Student: Which surface of the target, 3-dehydroquinate dehydratase 1, does this 81-residue minibinder cover?

Tutor: It covers an exposed strand edge, the following loop and a neighbouring helix. A binder strand pairs with that edge, and a binder helix lies against the target's helix. Every structure and binding verdict here is predicted from a modelled interface, not measured.

Student: The target sequence is: MSNIIIVINGPNLNMLGKREPGIYGGKTLKDIENDCVNAGADLGFSVEFRQSNHEGVLVDWLHEAGERAAGVVINPGAYSHTSIALHDAIRAISTPVVEVHISNIHAREEFRHKSMVSPAAKGMICGFGPYGYVMALHALKNITA

The starting binder is: MIIVLKLEKNEEGKYVVKTYIDGVFKEEDEVKTVSDLLKVLSKAVKEWKAYEEESKEGSPDSPPGQFAYQNQVDGEIYKLN

Backbone model:
Amino acid sequence: MSNIIIVINGPNLNMLGKREPGIYGGKTLKDIENDCVNAGADLGFSVEFRQSNHEGVLVDWLHEAGERAAGVVINPGAYSHTSIALHDAIRAISTPVVEVHISNIHAREEFRHKSMVSPAAKGMICGFGPYGYVMALHALKNITA
Amino acid sequence: MIIVLKLEKNEEGKYVVKTYIDGVFKEEDEVKTVSDLLKVLSKAVKEWKAYEEESKEGSPDSPPGQFAYQNQVDGEIYKLN
């Protein structure tokens, strides 16, 4: 049985913590990767952590997860609000997917209030900063148990 | 069944998670630590999973369940111990 969780990060998340000190204490994406690997290991998961600015790469990774992973945590970045391709990729696989956003997208611009991804996902977690990723791993533990 | 969990600050200044099922308020849990956030999440996901198992047996045409966990307190979860 697979214990692999693939954590997928969309565009611009590679810049987290690099441009200016953030409200979240300046955590970088590498820091979040370490948090996910450590929390995943405690849950019995082997975490693979990836980021791309390219929509097609994110789609390919979702397809790959459908073949070999027990679950997916995805922060789609801006593609959450626009990507029918990610929506359809998630519907095409049986692997459970949990969507995460660092910010509370409902408190931001109107165009960020809707996610194309969340209707295809098992659930969504937003506004908990980097800790939202750890929360998503716990959700997947309960989903897959 | 759609479960929505909202982390808020109540009138007394305490952090609470309000649980809504299909838009209807069901319960409120006081949370003092980040561990409490995970306990509320685990409870909700287990209820959702049980709903999906029951739906397959009794009503196969029921829409699949979903959950959402929304922080309504400006991302200040690190103030929970």

Each mutant is built on and compared with the reference, meaning the best design so far. Binder Phe67 touches target Val98, Lys122, Gly123, Ile125 and Ala139, with backbone hydrogen bonds to Lys122 and Met124. Is Phe67Arg beneficial, detrimental or neutral?

Tutor: Strongly detrimental, by prediction. No reliable binding pose emerges, probably because a charge suits this largely nonpolar pocket poorly.

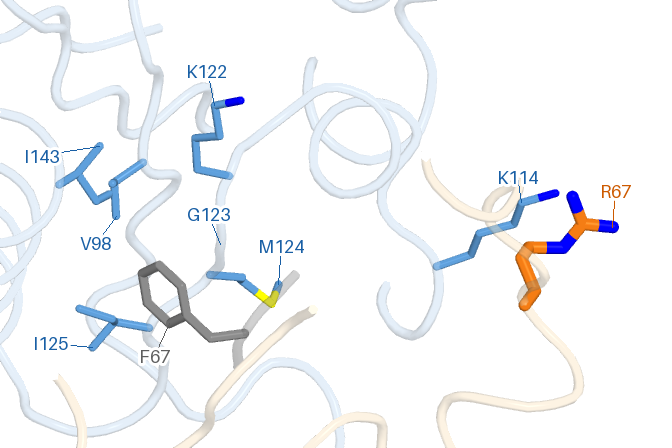
Phe67Arg overlaid on the reference pose near target Val98 and Ile125, with the old side chain gray, the new orange and target residues blue. Throughout, dashed lines are the polar contacts of just the one model drawn; the text goes by what most predictions agree on, which may be fewer bonds.

Student: Is Phe67Tyr, which keeps a ring for that pocket, bad news for binding?

Tutor: Yes, very bad news in the model. The binder's placement becomes uncertain, suggesting that even one added hydroxyl is hard to accommodate.

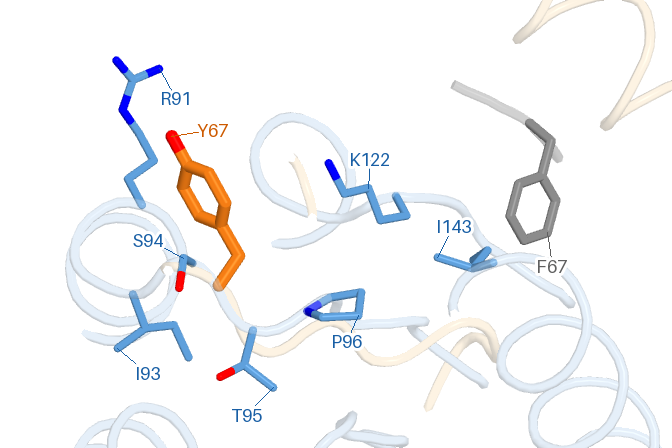
Phe67Tyr overlaid on the reference pose, with target Pro96, Lys122 and Ile143.

Student: Binder Tyr69 touches target Ile125, Phe128 and Met135, and its backbone pairs with Met124 and Cys126. Any benefit from Tyr69Val?

Tutor: Yes, a predicted benefit, and this becomes the reference. Valine keeps those contacts except Met135, which binder Leu37 picks up as nearby packing shifts. Its small, branched side chain probably suits the strand and lets the binder helix settle.

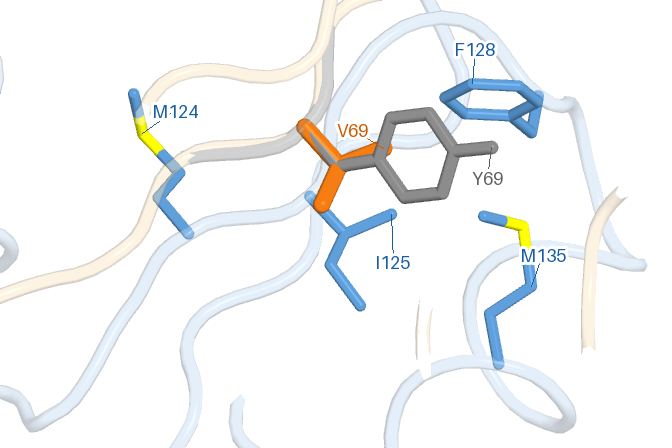
Tyr69Val beside target Ile125, Phe128 and Met135.

Student: Binder loop residue Ile77 rests on target Phe128. Which label fits Ile77Pro?

Tutor: Neutral, as predicted binding goes, so the reference stays. Proline makes no lasting target contact, which suggests the isoleucine contact is dispensable.

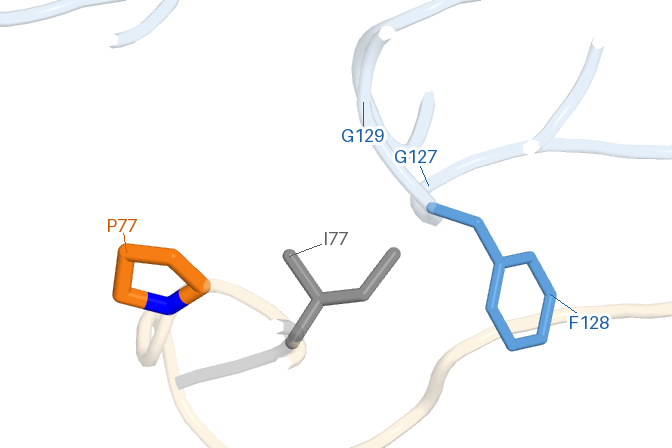
Ile77Pro near target Gly127, Phe128 and Gly129.

Student: Along the binder strand, Phe67 fills its pocket, Val69 touches target Ile125 and Phe128, and Asn71 hydrogen-bonds to target Asn104, Cys126 and Gly127. Is Phe67Tyr + Val69Phe + Asn71Met bad news?

Tutor: Yes, predicted binding is far worse, with no dependable pose. Phe67Tyr alone could account for that, so the other two cannot be judged.

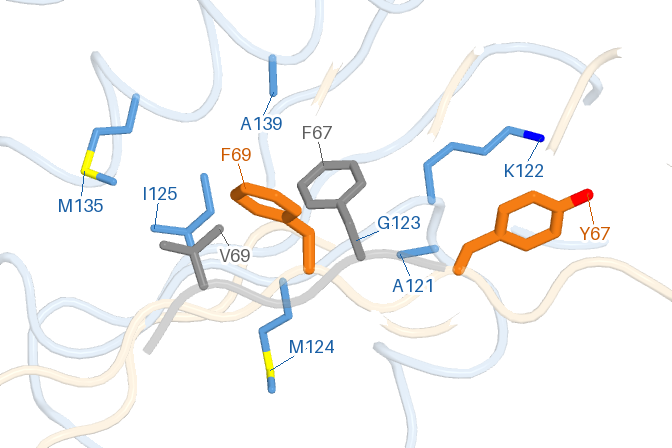
Phe67Tyr + Val69Phe overlaid on the reference pose near target Lys122, Ile125 and Met135.

Student: Binder Phe67 now reaches target Ile143 instead of Ile125. Any benefit from Phe67Asn?

Tutor: None, it is a major predicted liability. No convincing complex forms, presumably because a small polar amide cannot replace the ring's hydrophobic packing.

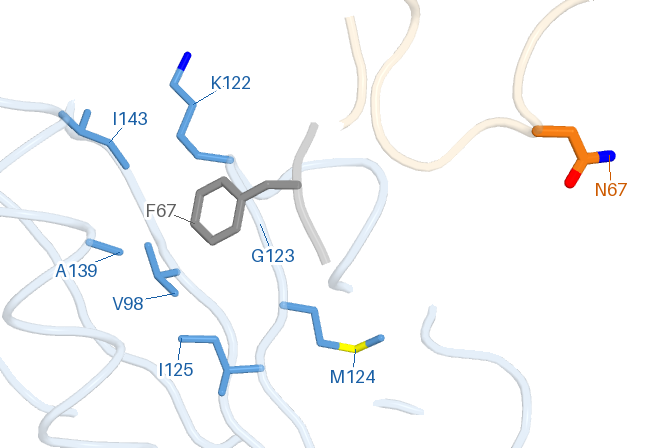
Phe67Asn overlaid on the reference pose among target Val98, Ala139 and Ile143.

Student: On the binder helix, Leu38 meets target Tyr131, Met135 and His138. How would you label Leu38Phe?

Tutor: Strongly detrimental in the prediction. The ring keeps those neighbours and adds target Val134, so the contacts alone do not explain the loss. Crowding between the helices is one possibility.

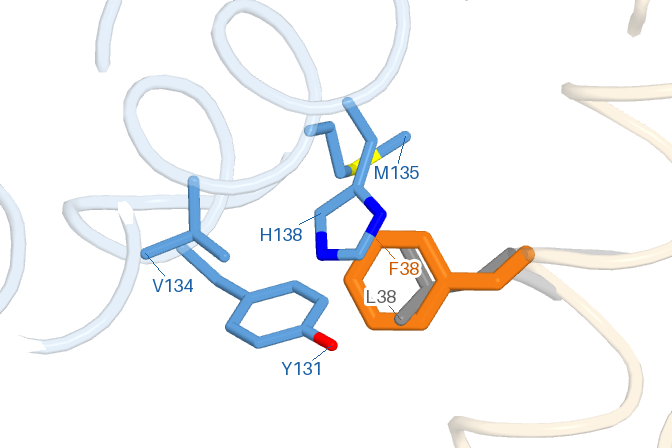
Leu38Phe with target Tyr131, Val134, Met135 and His138.

Student: Further along, binder Trp48 lies against target Lys122 and Ile143, and binder Lys49 hydrogen-bonds to the target backbone at Ile143 and Ala145. Is Trp48Tyr + Lys49Trp + Phe67Pro, which also changes the pocket residue, bad news?

Tutor: Yes, it is predicted to be far worse, and its pose is unresolved. Proline is a plausible culprit, lacking both the aromatic ring and the backbone NH used in strand pairing, but its effect is not isolated.

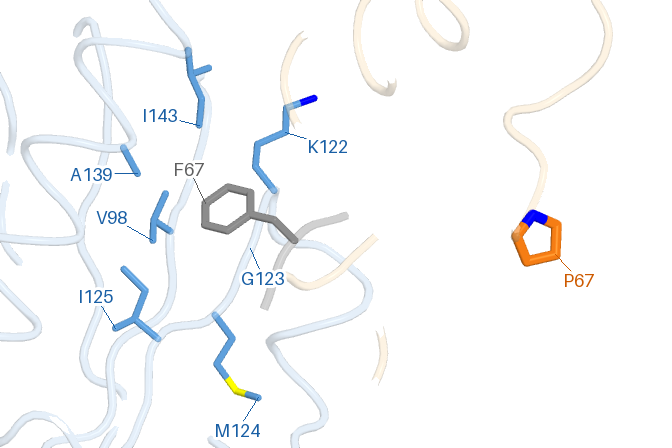
Phe67Pro overlaid on the reference pose near target Lys122, Gly123 and Met124.

Student: Binder Val69 sits against target Ile125 and Phe128. Any gain from Val69Leu?

Tutor: None, it is a predicted liability. Leucine keeps the pairing and reaches target Met135, as tyrosine does. The extra length may interfere with the binder helix's packing.

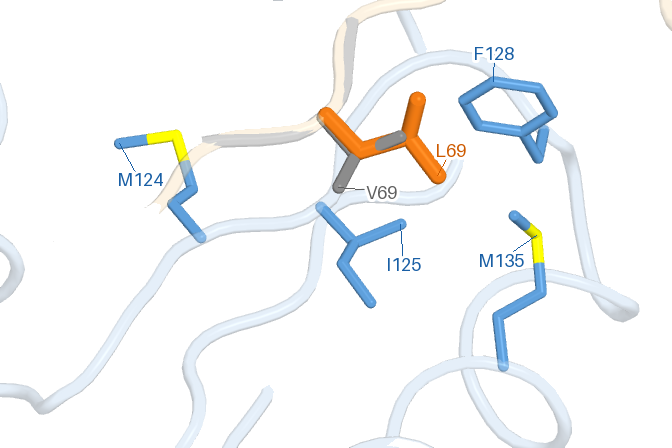
Val69Leu beside target Ile125, Phe128 and Met135.

Student: Binder Lys49 holds the end of the target helix, Phe67 occupies the pocket, and Gln70 touches target Cys126. Which label for Lys49Gly + Phe67Tyr + Gln70Phe?

Tutor: Strongly detrimental, as modelled. Gly49 loses its hold, while Phe70 adds target His106 and Met124. Tyr67 keeps the backbone pairing but loses target Val98, Ala139 and Ile143, which fits poor pocket filling, though all three substitutions may contribute.

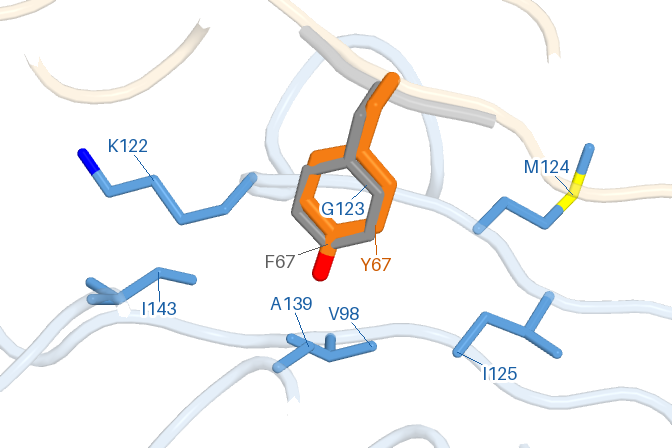
Phe67Tyr with target Val98, Lys122, Ala139 and Ile143.

Student: Binder loop residue Tyr78 only grazes target Tyr24, Gly129 and Pro130. Any benefit from Tyr78Phe?

Tutor: Yes, a predicted benefit, and it joins Val69 in the reference. Phe78 settles against target Phe128 and Tyr131, while binder Ile77 shifts from target Phe128 to Gly22. Losing the hydroxyl probably lets the ring enter this aromatic patch.

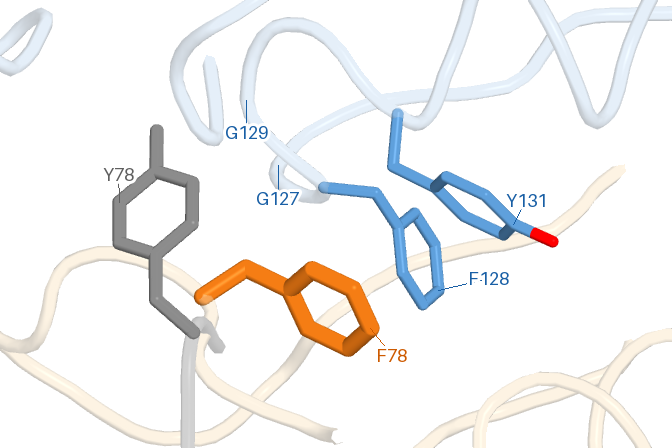
Tyr78Phe near target Phe128 and Tyr131, with the old binder overlaid on the new pose.

Student: Is Val69Tyr, restoring the starting residue beside target Ile125 and Phe128, bad news?

Tutor: Yes, predicted binding falls sharply. Tyr69 regains target Met135, while binder Leu37 loses it and binder Lys46 loses target Ile143's neighbour Asn142. Bulk here again seems to displace the binder helix.

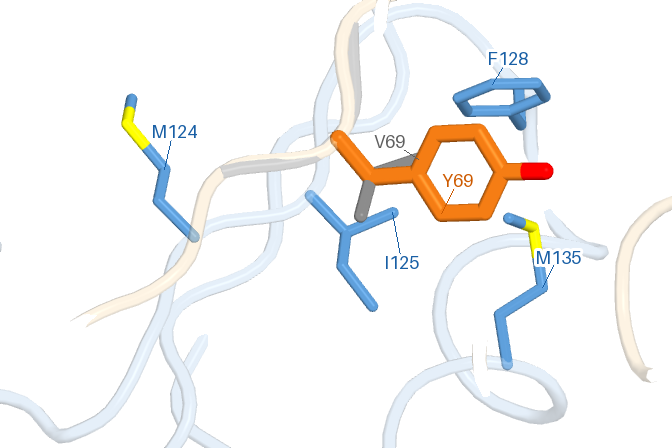
Val69Tyr beside target Ile125, Phe128 and Met135.

Student: Binder Leu38 and Leu41 both touch target Met135, and binder Lys49 bonds to the target backbone. Any benefit from Leu38Phe + Leu41Ala + Lys49Met?

Tutor: None, it is a large predicted liability with no trustworthy pose. Leu38Phe may suffice, though alanine also offers less packing and methionine cannot make lysine's hydrogen bonds.

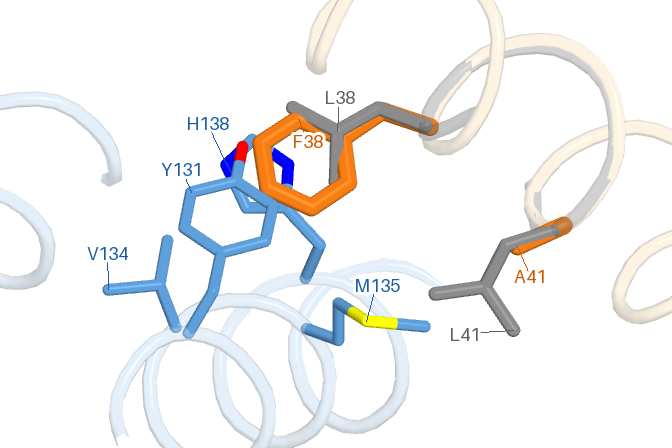
Leu38Phe + Leu41Ala overlaid on the reference pose near target Tyr131, Met135 and His138.

Student: Binder strand residue Ala68 just brushes target Met124. Is Ala68Phe beneficial, detrimental or neutral?

Tutor: Neutral in the prediction, so it is not kept. The ring does rest on Met124, but that contact apparently adds little.

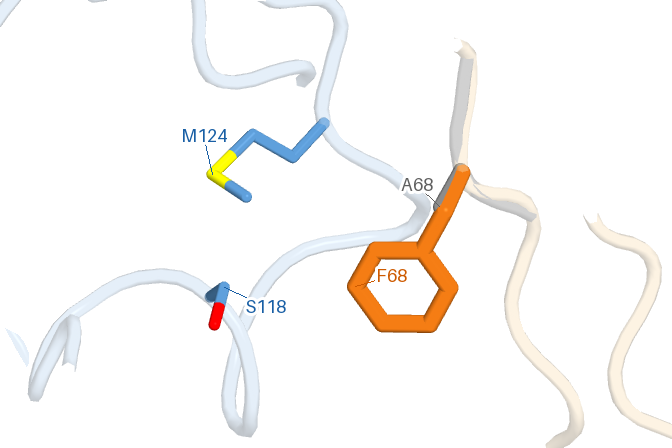
Ala68Phe near target Ser118 and Met124.

Student: Back at the pocket lined by target Val98, Ala139 and Ile143, is Phe67Glu bad news?

Tutor: Yes, it is computed to be far worse, with no settled placement. Burying a negative charge here is probably costly, as with a positive one.

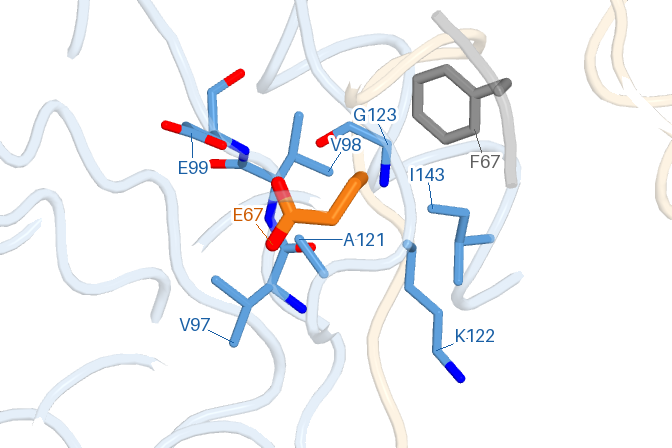
Phe67Glu overlaid on the reference pose near target Val98, Lys122 and Ile143.

Student: Binder Val34 touches target Tyr131, Val45 meets target Ala139, Asn142 and Ile143, and Gln70 meets target Cys126. Any benefit from Val34Met + Val45Phe + Gln70Tyr?

Tutor: None, predicted binding worsens. Met34 keeps its contact and Tyr70 adds target His106, but Phe45 loses target Ile143, and binder Lys49 loses its hydrogen bond there. The ring at 45 may be too bulky, though the three effects cannot be separated.

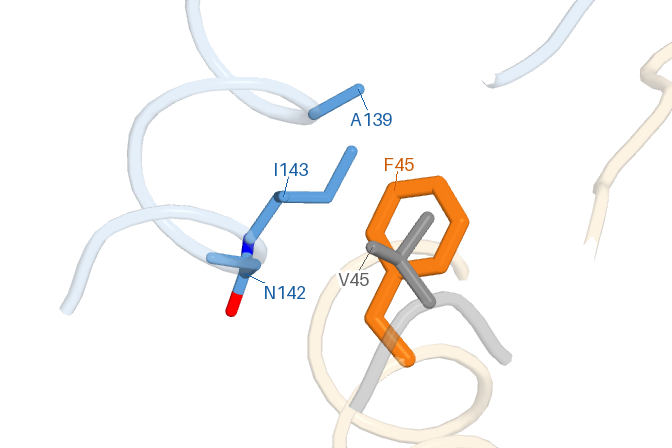
Val45Phe with target Ala139, Asn142 and Ile143.

Student: Binder Ile77 now leans on target Gly22. Which label fits Ile77Ser?

Tutor: Neutral by prediction, leaving the reference unchanged. Serine hardly reaches Gly22, again suggesting that this side chain contributes little.

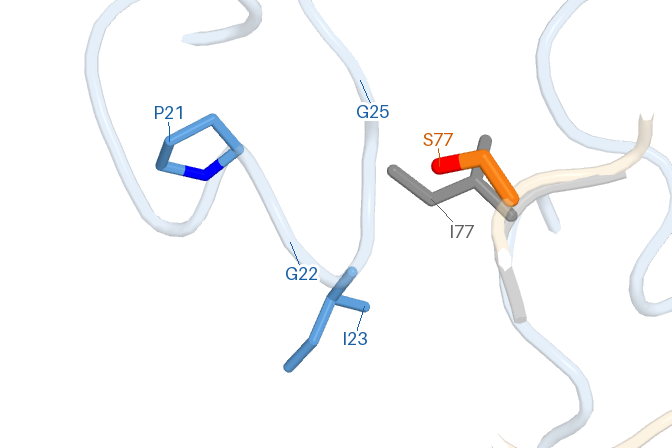
Ile77Ser near target Pro21, Gly22 and Ile23.

Student: Binder Lys49 bonds to target Ile143 and Ala145, Ala68 skims target Met124, and Ile77 touches target Gly22. Is Lys49His + Ala68Ile + Ile77Pro bad news?

Tutor: No, it is predicted good news, and all three enter the reference. His49 keeps the packing and backbone bond at Ile143 but loses Ala145, while Ile68 and Pro77 make only glancing contact. The contacts do not explain the gain, and no single substitution can take the credit.

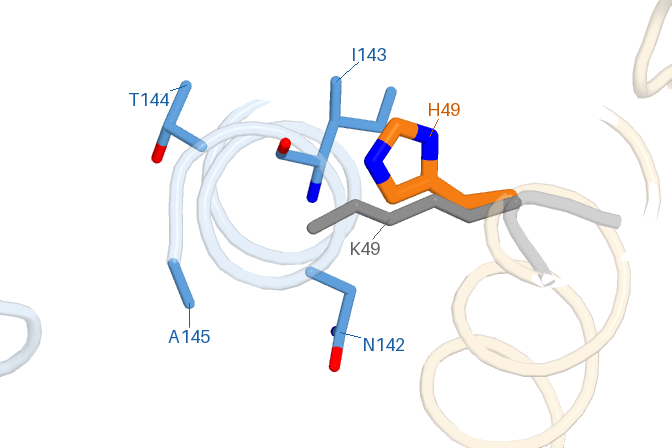
Lys49His beside target Asn142, Ile143 and Ala145.

Student: Which design is best overall?

Tutor: That last mutant, carrying Lys49His + Ala68Ile + Tyr69Val + Ile77Pro + Tyr78Phe, is predicted to bind far better than the start. Its sequence is: MIIVLKLEKNEEGKYVVKTYIDGVFKEEDEVKTVSDLLKVLSKAVKEWHAYEEESKEGSPDSPPGQFIVQNQVDGEPFKLN

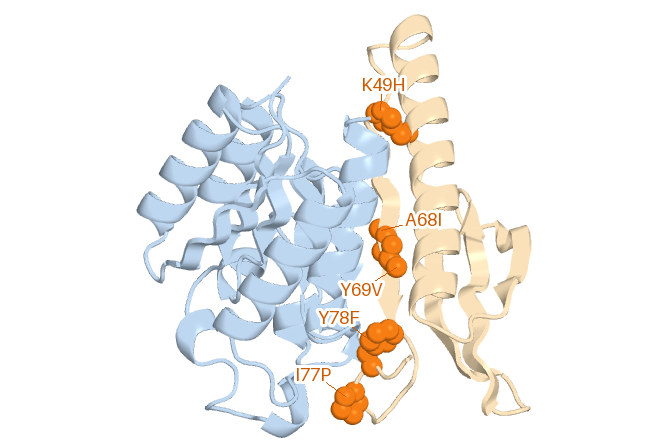
The whole final complex, target pale blue and binder pale orange, with side chains that differ from the start as orange spheres.

Student: What does this target want from a binder?

Tutor: The predictions favor a strand whose positions 67, 69 and 71 pair with the backbone of target Lys122, Met124 and Cys126. They favor phenylalanine at binder 67 for the nonpolar pocket, compact valine at 69, and phenylalanine at 78 against target Phe128 and Tyr131.

On the binder helix, the best model has Leu37, Leu38, Leu41, Val45 and Trp48 covering the target helix, with hydrogen bonds from Ser42 and His49, although only Leu38 is tested alone. Binder positions 68 and 77 appear tolerant. The predictions argue against charged or polar residues at 67, even tyrosine, against larger side chains at 69, and against phenylalanine at 38.